The target was a nitroreductase/quinone reductase family protein from Mycobacterium sp.

Target sequence: MDADPANVHPLVLFAVRRIINPVERAMLLSRLHRFAGSSTLMLLTYTGRKSGQRFTVPVGYRQDGNTLASFTPFAWSKNLHGDADVEVILRGEQRRGTATVVTDPELVAPALATYLEGNSGDARFFKVRLDGTQHPNLDDVAAVAPHTAMITIRLEQ

The starting design, a three-helix minibinder of 69 residues: MSKKEKAREEFDELFDRLKEADEKDKKKVVEEALEELFKIFEKYKISPEDRMEFLIQFLFYVQQALAEE

The two are predicted to dock like this:
Amino acid sequence: MDADPANVHPLVLFAVRRIINPVERAMLLSRLHRFAGSSTLMLLTYTGRKSGQRFTVPVGYRQDGNTLASFTPFAWSKNLHGDADVEVILRGEQRRGTATVVTDPELVAPALATYLEGNSGDARFFKVRLDGTQHPNLDDVAAVAPHTAMITIRLEQ
Amino acid sequence: MSKKEKAREEFDELFDRLKEADEKDKKKVVEEALEELFKIFEKYKISPEDRMEFLIQFLFYVQQALAEE
């Protein structure tokens, strides 16, 4: 089964097709295709609050029982306020859930620090340095927490 | 500081510009940012293997930056 282009933003597809040579493009698109089966990323689909359209974004996640946690510094998280219905593709399996957003830095900072201890490869995305190879710099976590949303998804059974 | 580290600093600056782009300019800003990324690769002689690493991170970031409300 070929990659589903609907999981990649049309502007990204347009830019990739214009600028990147065919070999690099094929390799890159193959890796984007694997998001659906990834053990470190999930595909999160939400309904845009202004447009009513569905959008899909790749996000890192941490699972604790029936709850997923994810973090983003981007404004699209505003669509998830107020217990938004979402779908995820999680390790190759489509699941439904209810998302909420936490923005209080007093709550976000410790949660983000814990997340990065288990997902240190994501630290640069959040502009958090690592002390050594695996421990997030806590001053950097505190600095980015006011601009970072924590997304909590409770999966349906 | 290594050439890869210098390239990553310039790479990070591209994302700041993407975060601030107006919706009407998003297509142009994405195209310009990708072109700038290849200029960074040439400036610092980034290996093909490392270029792929940067491109994957770029697309991950851009897909979230372009996500709409």
């Amino acid at each position: 089964m070929d990659a589903d282009p609907a999981n990649v933003h049309p502007l990204v597809l347009f830019a990739v097709r214009r600028i990147i040579n065919p070999v690099e493009r094929a390799m890159l698109l193959s890796r984007l295709h694997r998001f659906a089966g990834s053990s470190t990323l999930m595909l999160l689909t939400y309904t845009g609050r202004k447009s009513g359209q569905r959008f899909t974004v790749p996000v890192g996640y941490r699972q604790d029982g029936n709850t997923l946690a994810s973090f983003t510094p981007f404004a699209w998280s505003k669509n998830l306020h107020g217990d938004a219905d979402v779908e995820v593709i999680l390790r190759g399996e489509q699941r439904r859930g209810t998302a909420t957003v936490v923005t209080d830095p007093e709550l976000v900072a410790p949660a983000l620090a814990t997340y990065l201890e288990g997902n240190s490869g994501d630290a640069r995305f959040f502009k958090v340095r690592l002390d050594g190879t695996q421990h997030p710099n806590l001053d950097d976590v505190a600095a980015v927490a006011p601009h970072t949303a924590m997304i909590t998804i409770r999966l349906e059974q | 500081m290594s050439k890869k580290e210098k390239a990553r600093e310039e790479f990070d600056e591209l994302f700041d510009r993407l975060k601030e782009a107006d919706e009407k300019d998003k297509k142009k800003v994405v195209e310009e940012a990708l072109e700038e990324l290849f200029k960074i690769f040439e400036k610092y002689k980034i290996s093909p293997e490392d270029r792929m690493e940067f491109l994957i991170q770029f697309l991950f970031y851009v897909q979230q930056a372009l996500a709409e409300e």

The site on the target included a hydrophobic helical surface (V12, V16, I19, I20, L28), strand residues around P58, and the aromatic rings of F74, W76 and F125. Positive charges lay at R49 and K50, and at R124 and K127.

None of these binders was made or assayed; all structures and binding effects were computed. Each candidate added mutations to the running best, initially the starting design.

## Candidate 1: V62I/Q64R/E68S

V62I/Q64R/E68S was predicted to be deleterious and was discarded. Binder Q64, in helix 3, had hydrogen-bonded to target T72, W76 and the P58 backbone. Arginine gained a salt bridge to target D122 but lost the T72 bond, possibly a poor trade. Binder I62 leaned more closely on target V12, while S68 kept the glutamate's contacts. No single mutation could be blamed.

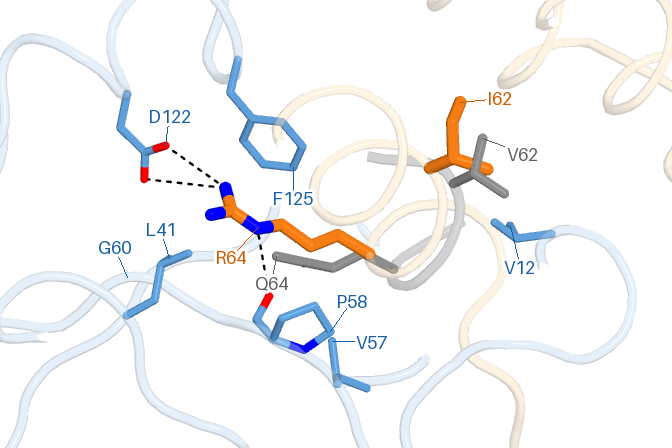
Q64R and V62I are shown with old side chains in gray, new ones in orange, and target residues including V12, P58 and D122 in blue. Here and below, any dashes link polar atoms that lie close in one sampled model; a bond that most other predictions lack is treated as absent in the text.

## Candidate 2: E68G

E68G was expected to enhance affinity and became the running best. This position in the binder's C-terminal loop hydrogen-bonded to target Y46 and N79 through its backbone, so glycine kept those bonds while giving up contact with target F55. Its flexibility may have let the loop settle more comfortably.

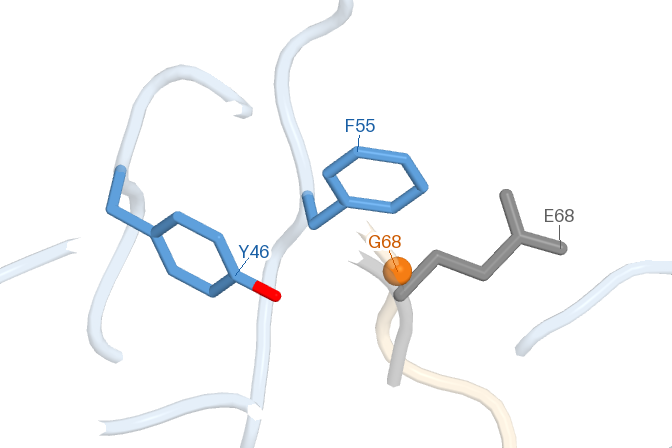
E68G is shown beside target Y46 and F55.

## Candidate 3: R8L/Q63S/E69D

R8L/Q63S/E69D, predicted to boost binding, was carried forward. In binder helix 1, leucine kept the contact with target R124 while removing a positive charge that had probably repelled it. Binder S63 exchanged glutamine's hydrogen bond to the target H9 backbone for one to R25. Binder D69 retained the salt bridge to target K50, added one to R49 and hydrogen-bonded to N79. The pose also shifted, and the benefit could not be divided among the mutations.

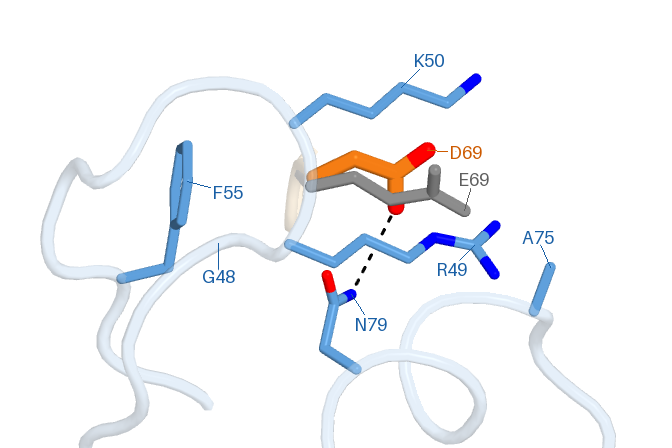
E69D appears among target residues including R49, K50 and N79.

## Candidate 4: K27V/E31V/Y61P

K27V/E31V/Y61P was expected to reduce affinity, so the running best stood. In binder helix 2, K27 and E31 had rested against target I20 and V16, respectively; the shorter valines only grazed the target. Binder P61 kept tyrosine's contact with target F125 and added F74. Proline, however, lacks the backbone NH needed for helical hydrogen bonding and may have distorted helix 3.

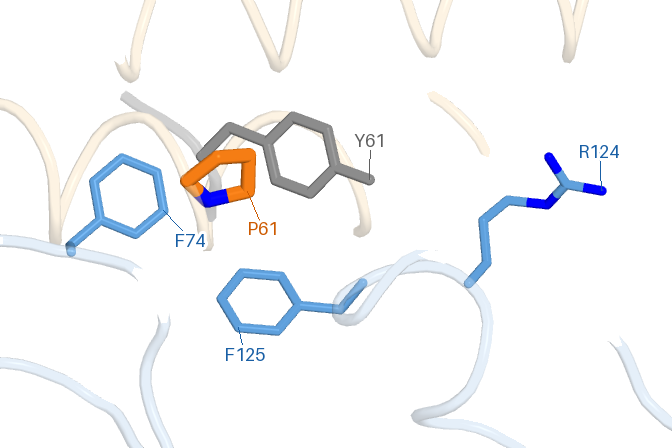
Y61P is drawn with target F74, R124 and F125.

## Candidate 5: F38I

F38I was predicted to be neutral and was not kept. Isoleucine preserved this helix 2 position's contact with target V12 and also reached V8. That nonpolar patch seemed to accept a branched aliphatic side chain about as readily as an aromatic ring.

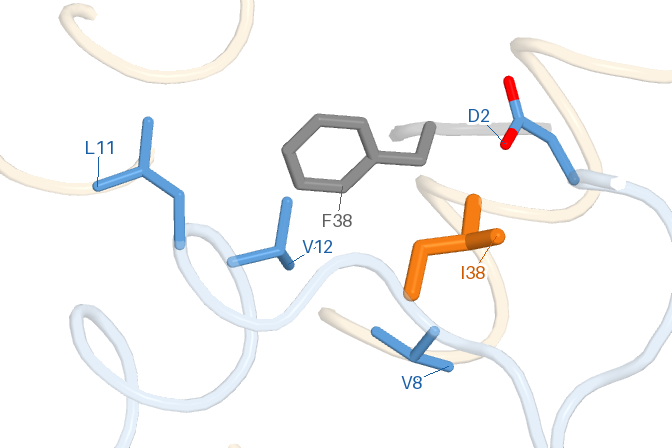
F38I appears with target D2, V8, L11 and V12.

## Candidate 6: S63Q/G68E/D69E

Restoring the starting residues with S63Q/G68E/D69E was predicted to diminish binding, and the candidate was dropped. In a shifted pose, binder E68 hydrogen-bonded along the target's R49–S51 loop, while E69 lacked the aspartate's salt bridges to target R49 and K50. Binder Q63 bonded to the backbone of target N7 and T56 instead of to R25. The new hydrogen bonds apparently did not make up for what was displaced.

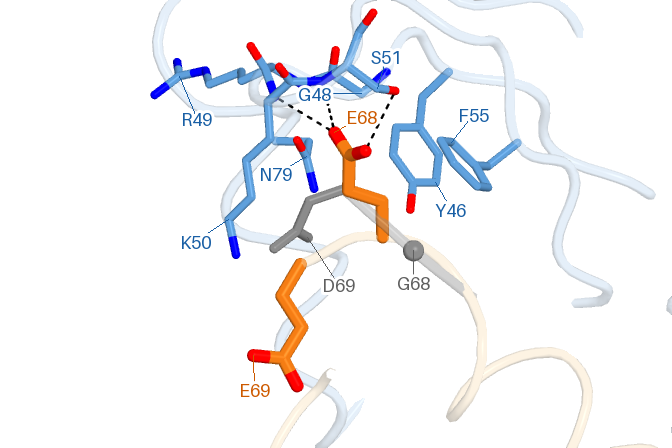
G68E and D69E are shown with target residues including Y46, R49, K50, S51 and N79.

## Candidate 7: K24E

K24E was expected to leave affinity about the same and was set aside. Neither lysine nor glutamate at this helix 2 position made lasting contact with the target, which probably explained why reversing the charge mattered so little.

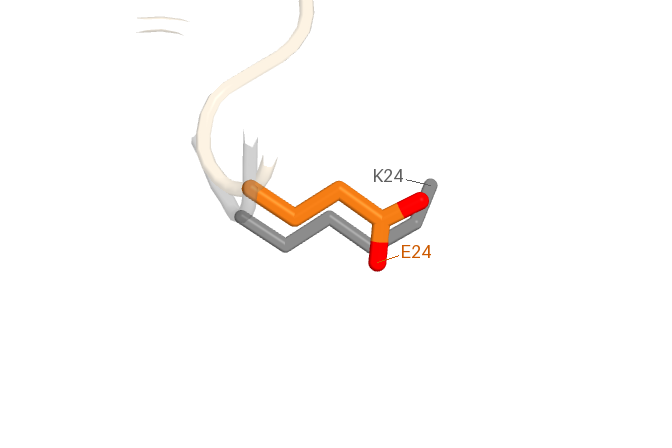
K24E is shown with no target residue near enough to draw.

## Candidate 8: L8A/E35L/A65P

L8A/E35L/A65P was predicted to be strongly deleterious and was rejected. Binder A8 only brushed target R124, and L35 found no consistent partner. Binder P65, in helix 3, met target F55, V57 and W76, where alanine had merely skimmed F74. Meanwhile, neighboring Q64 lost its hydrogen bond to target T72 and its packing against W76. Proline may have disturbed that arrangement, although its effect was not isolated.

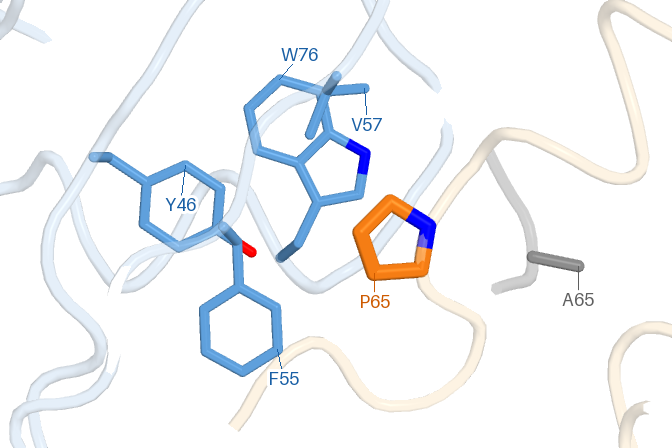
A65P is shown with the old binder laid onto the new pose, beside target Y46, F55, V57 and W76.

## Candidate 9: F60V/Y61P/G68P

The combination F60V/Y61P/G68P was expected to reduce affinity and went no further. Binder V60 retained phenylalanine's contacts with target L41, P58 and F125, while P61 added target F74 and P68 added target F55. Binder D69, however, lost its backbone hydrogen bonding to target S51. The prolines may have strained helix 3 or overconstrained the terminal loop.

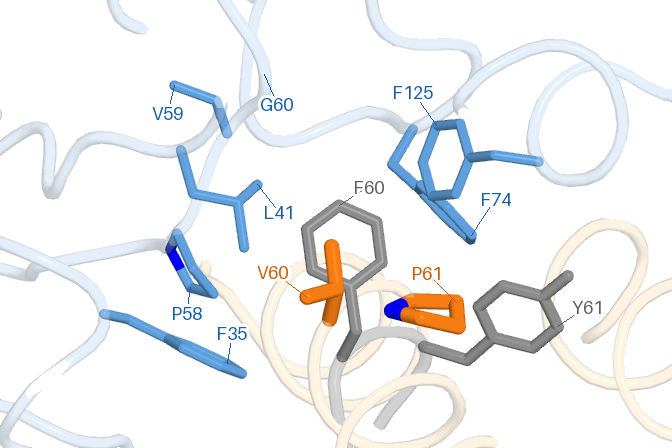
F60V and Y61P appear with target residues including L41, P58, F74 and F125.

## Candidate 10: F11L/K24E/F60V

F11L/K24E/F60V was predicted to be beneficial and became the running best. Binder positions 11 and 24 had no persistent target contact before or after. Binder V60 stayed against target L41 and P58 but left F125; binder Y61 and A65 gained contact with target F74, and binder S63 lost target R25. The smaller valine may have let helix 3 reseat. K24E alone had been neutral, but an indirect contribution from F11L remained possible.

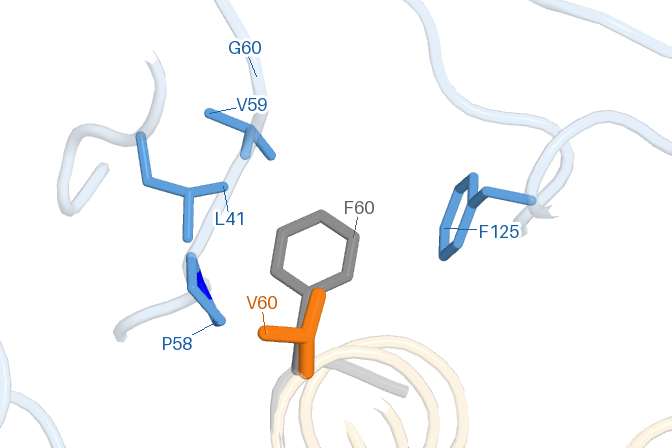
F60V is drawn among target L41, P58, V59, G60 and F125.

## Candidate 11: Y61P

On its own, Y61P was predicted to diminish binding sharply and was discarded. Proline touched target F74 and F125 just as tyrosine had, yet the pose moved: binder L59 lost target I19 and L29, and binder L66 lost target I20. This pattern suggested that a distorted helix 3 cost hydrophobic contacts on both sides of the mutation.

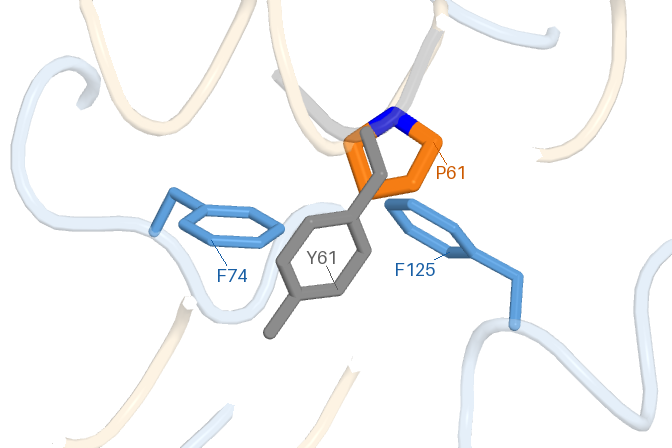
Y61P is shown next to target F74 and F125.

## Candidate 12: D12S/E31R/A65S

D12S/E31R/A65S was predicted to be neutral, leaving the running best unchanged. Binder S12, in helix 1, gave up the aspartate's salt bridge to target R124. Binder position 31 had no stable partner with either charge, and S65 kept alanine's contact with target F74. The salt bridge may have been worth little, or new contacts elsewhere, such as binder M52 with target V12, may have offset its loss.

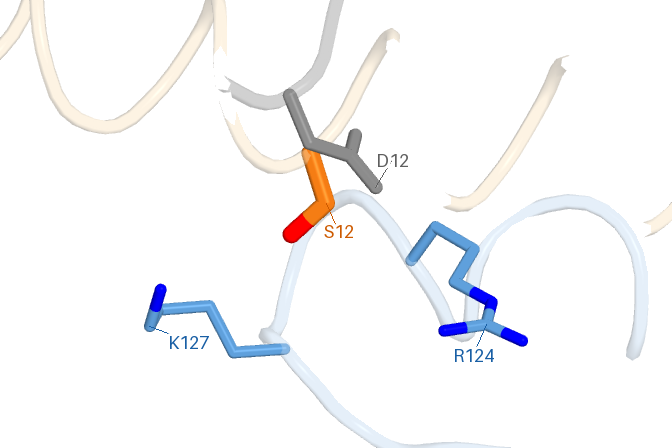
D12S appears beside target R124 and K127.

## Candidate 13: K27L/Q64F

K27L/Q64F was expected to reduce affinity greatly and was not retained. Binder L27 lay against target I20 as lysine had. Binder F64 sat among target V57, V59, F74, W76 and F125, but its ring could not replace glutamine's hydrogen bonds to T72, W76 and the P58 backbone, and the pose shifted. Losing those bonds seemed the likelier cause.

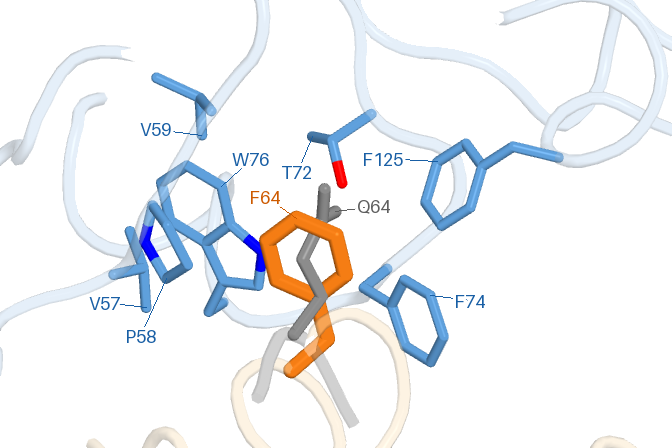
Q64F is shown with target residues including P58, T72, F74 and W76.

## Candidate 14: Q64Y

The single mutation Q64Y was predicted to be strongly deleterious and was dropped. Tyrosine kept a hydrogen bond to the target P58 backbone but lost those to T72 and W76. Binder Y61 and A65 also parted from target F74, and binder D16 lost its salt bridge to target K127. Despite its aromatic lining, this pocket appeared to prefer a slim amide that both donates and accepts hydrogen bonds.

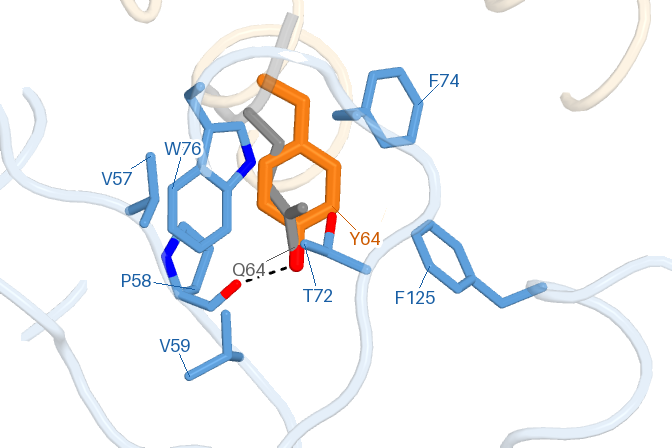
Q64Y appears among target residues including P58, T72, W76 and F125.

## Candidate 15: Y61P/S63A

Y61P/S63A, predicted to diminish binding markedly, was rejected. Binder A63 kept serine's contact with target P58, and binder P61 still met target F74 and F125. As with Y61P alone, the pose changed and binder L66 lost target I20, so the proline was probably sufficient to explain the result.

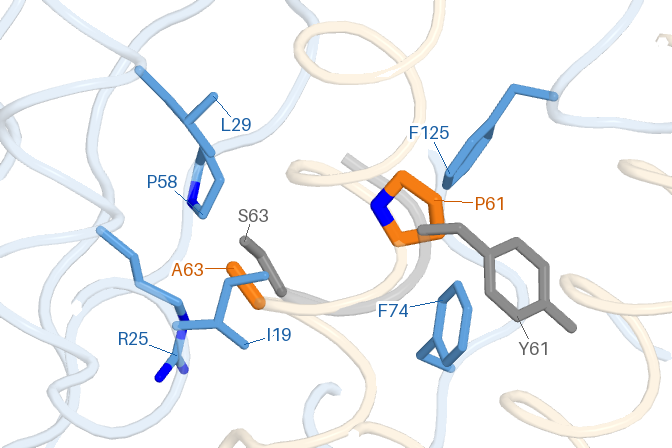
S63A and Y61P are drawn with target residues including R25, P58, F74 and F125.

## Candidate 16: Q57M/V62A

Q57M/V62A was expected to enhance affinity and became the running best. In helix 3, binder M57 lightly touched target R124, where glutamine had no regular partner, while binder A62 had less contact with target I19 than valine. Elsewhere, binder K19 gained a hydrogen bond to the target P73 backbone, and binder E31 reached target I20. A subtle reseating was plausible, but the mutated residues' own contacts did not explain the gain.

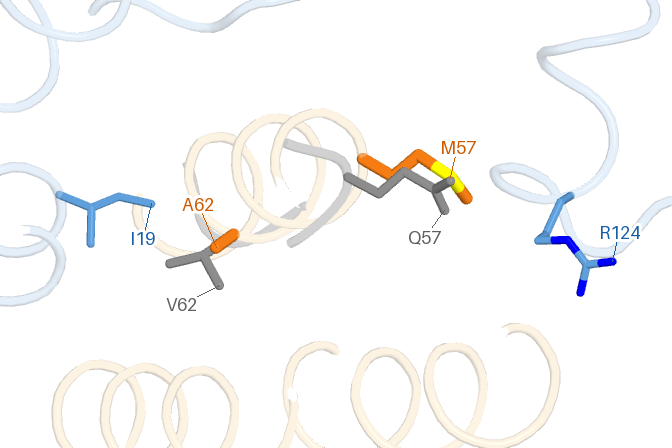
V62A and Q57M are shown with target I19 and R124.

## Candidate 17: S2T

S2T was predicted to be neutral and was not adopted. Neither serine nor threonine in the binder's N-terminal loop engaged the target steadily, consistent with a conservative change away from the interface.

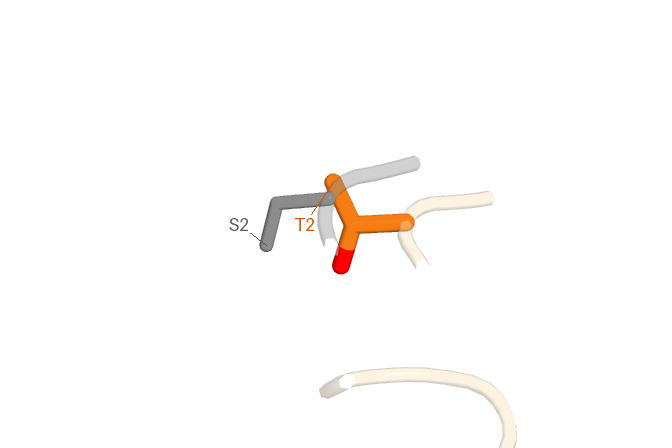
S2T appears with no target residue close enough to draw.

## The overall best and its lessons

The overall best was candidate 16, carrying R8L/F11L/K24E/Q57M/F60V/V62A/Q63S/E68G/E69D. It was predicted to bind far better than the starting design, with a confidently modelled interface.

Final sequence: MSKKEKALEELDELFDRLKEADEEDKKKVVEEALEELFKIFEKYKISPEDRMEFLIMFLVYASQALAGD

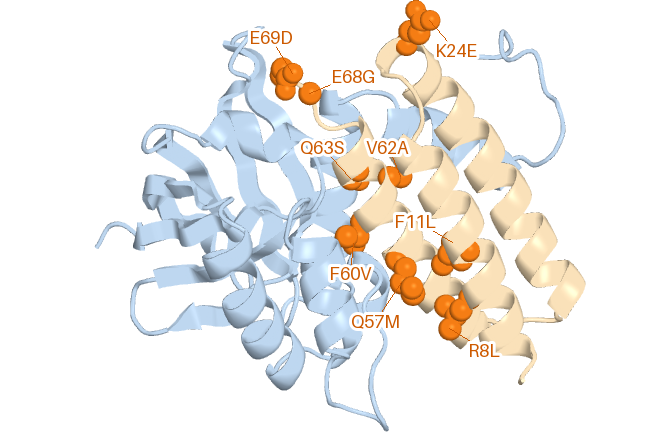
The final complex is shown with the target in pale blue, the binder in pale orange, and side chains that differ from the start as orange spheres.

The predictions favored an interface carried by binder helix 3 and the terminal loop. Its center was Q64, hydrogen-bonded to target T72, W76 and the P58 backbone. Around it, binder V60 met target L41 and P58, aromatic Y61 lay against target F74 and F125, and binder I56, L59 and L66 covered the target's hydrophobic helical surface. Small side chains at binder positions 62 and 63 accompanied gains, though neither was tested alone. Helix 2 added nonpolar contacts through L34 and F38, with isoleucine tolerated at 38.

In the loop, the predictions favored glycine at binder position 68 and a short acidic side chain at 69, facing target R49 and K50. Opposite target R124 and K127, the favored design had uncharged L8 and acidic D12 and D16, although D12 appeared replaceable.

The clearest things to avoid were proline at binder position 61 and an aromatic ring at 64. Arginine at 64 and proline at 65 or 68 were also suspect, but appeared only alongside other mutations. Overall, the predictions favored an intact helix 3 and well-matched hydrogen bonds over added bulk.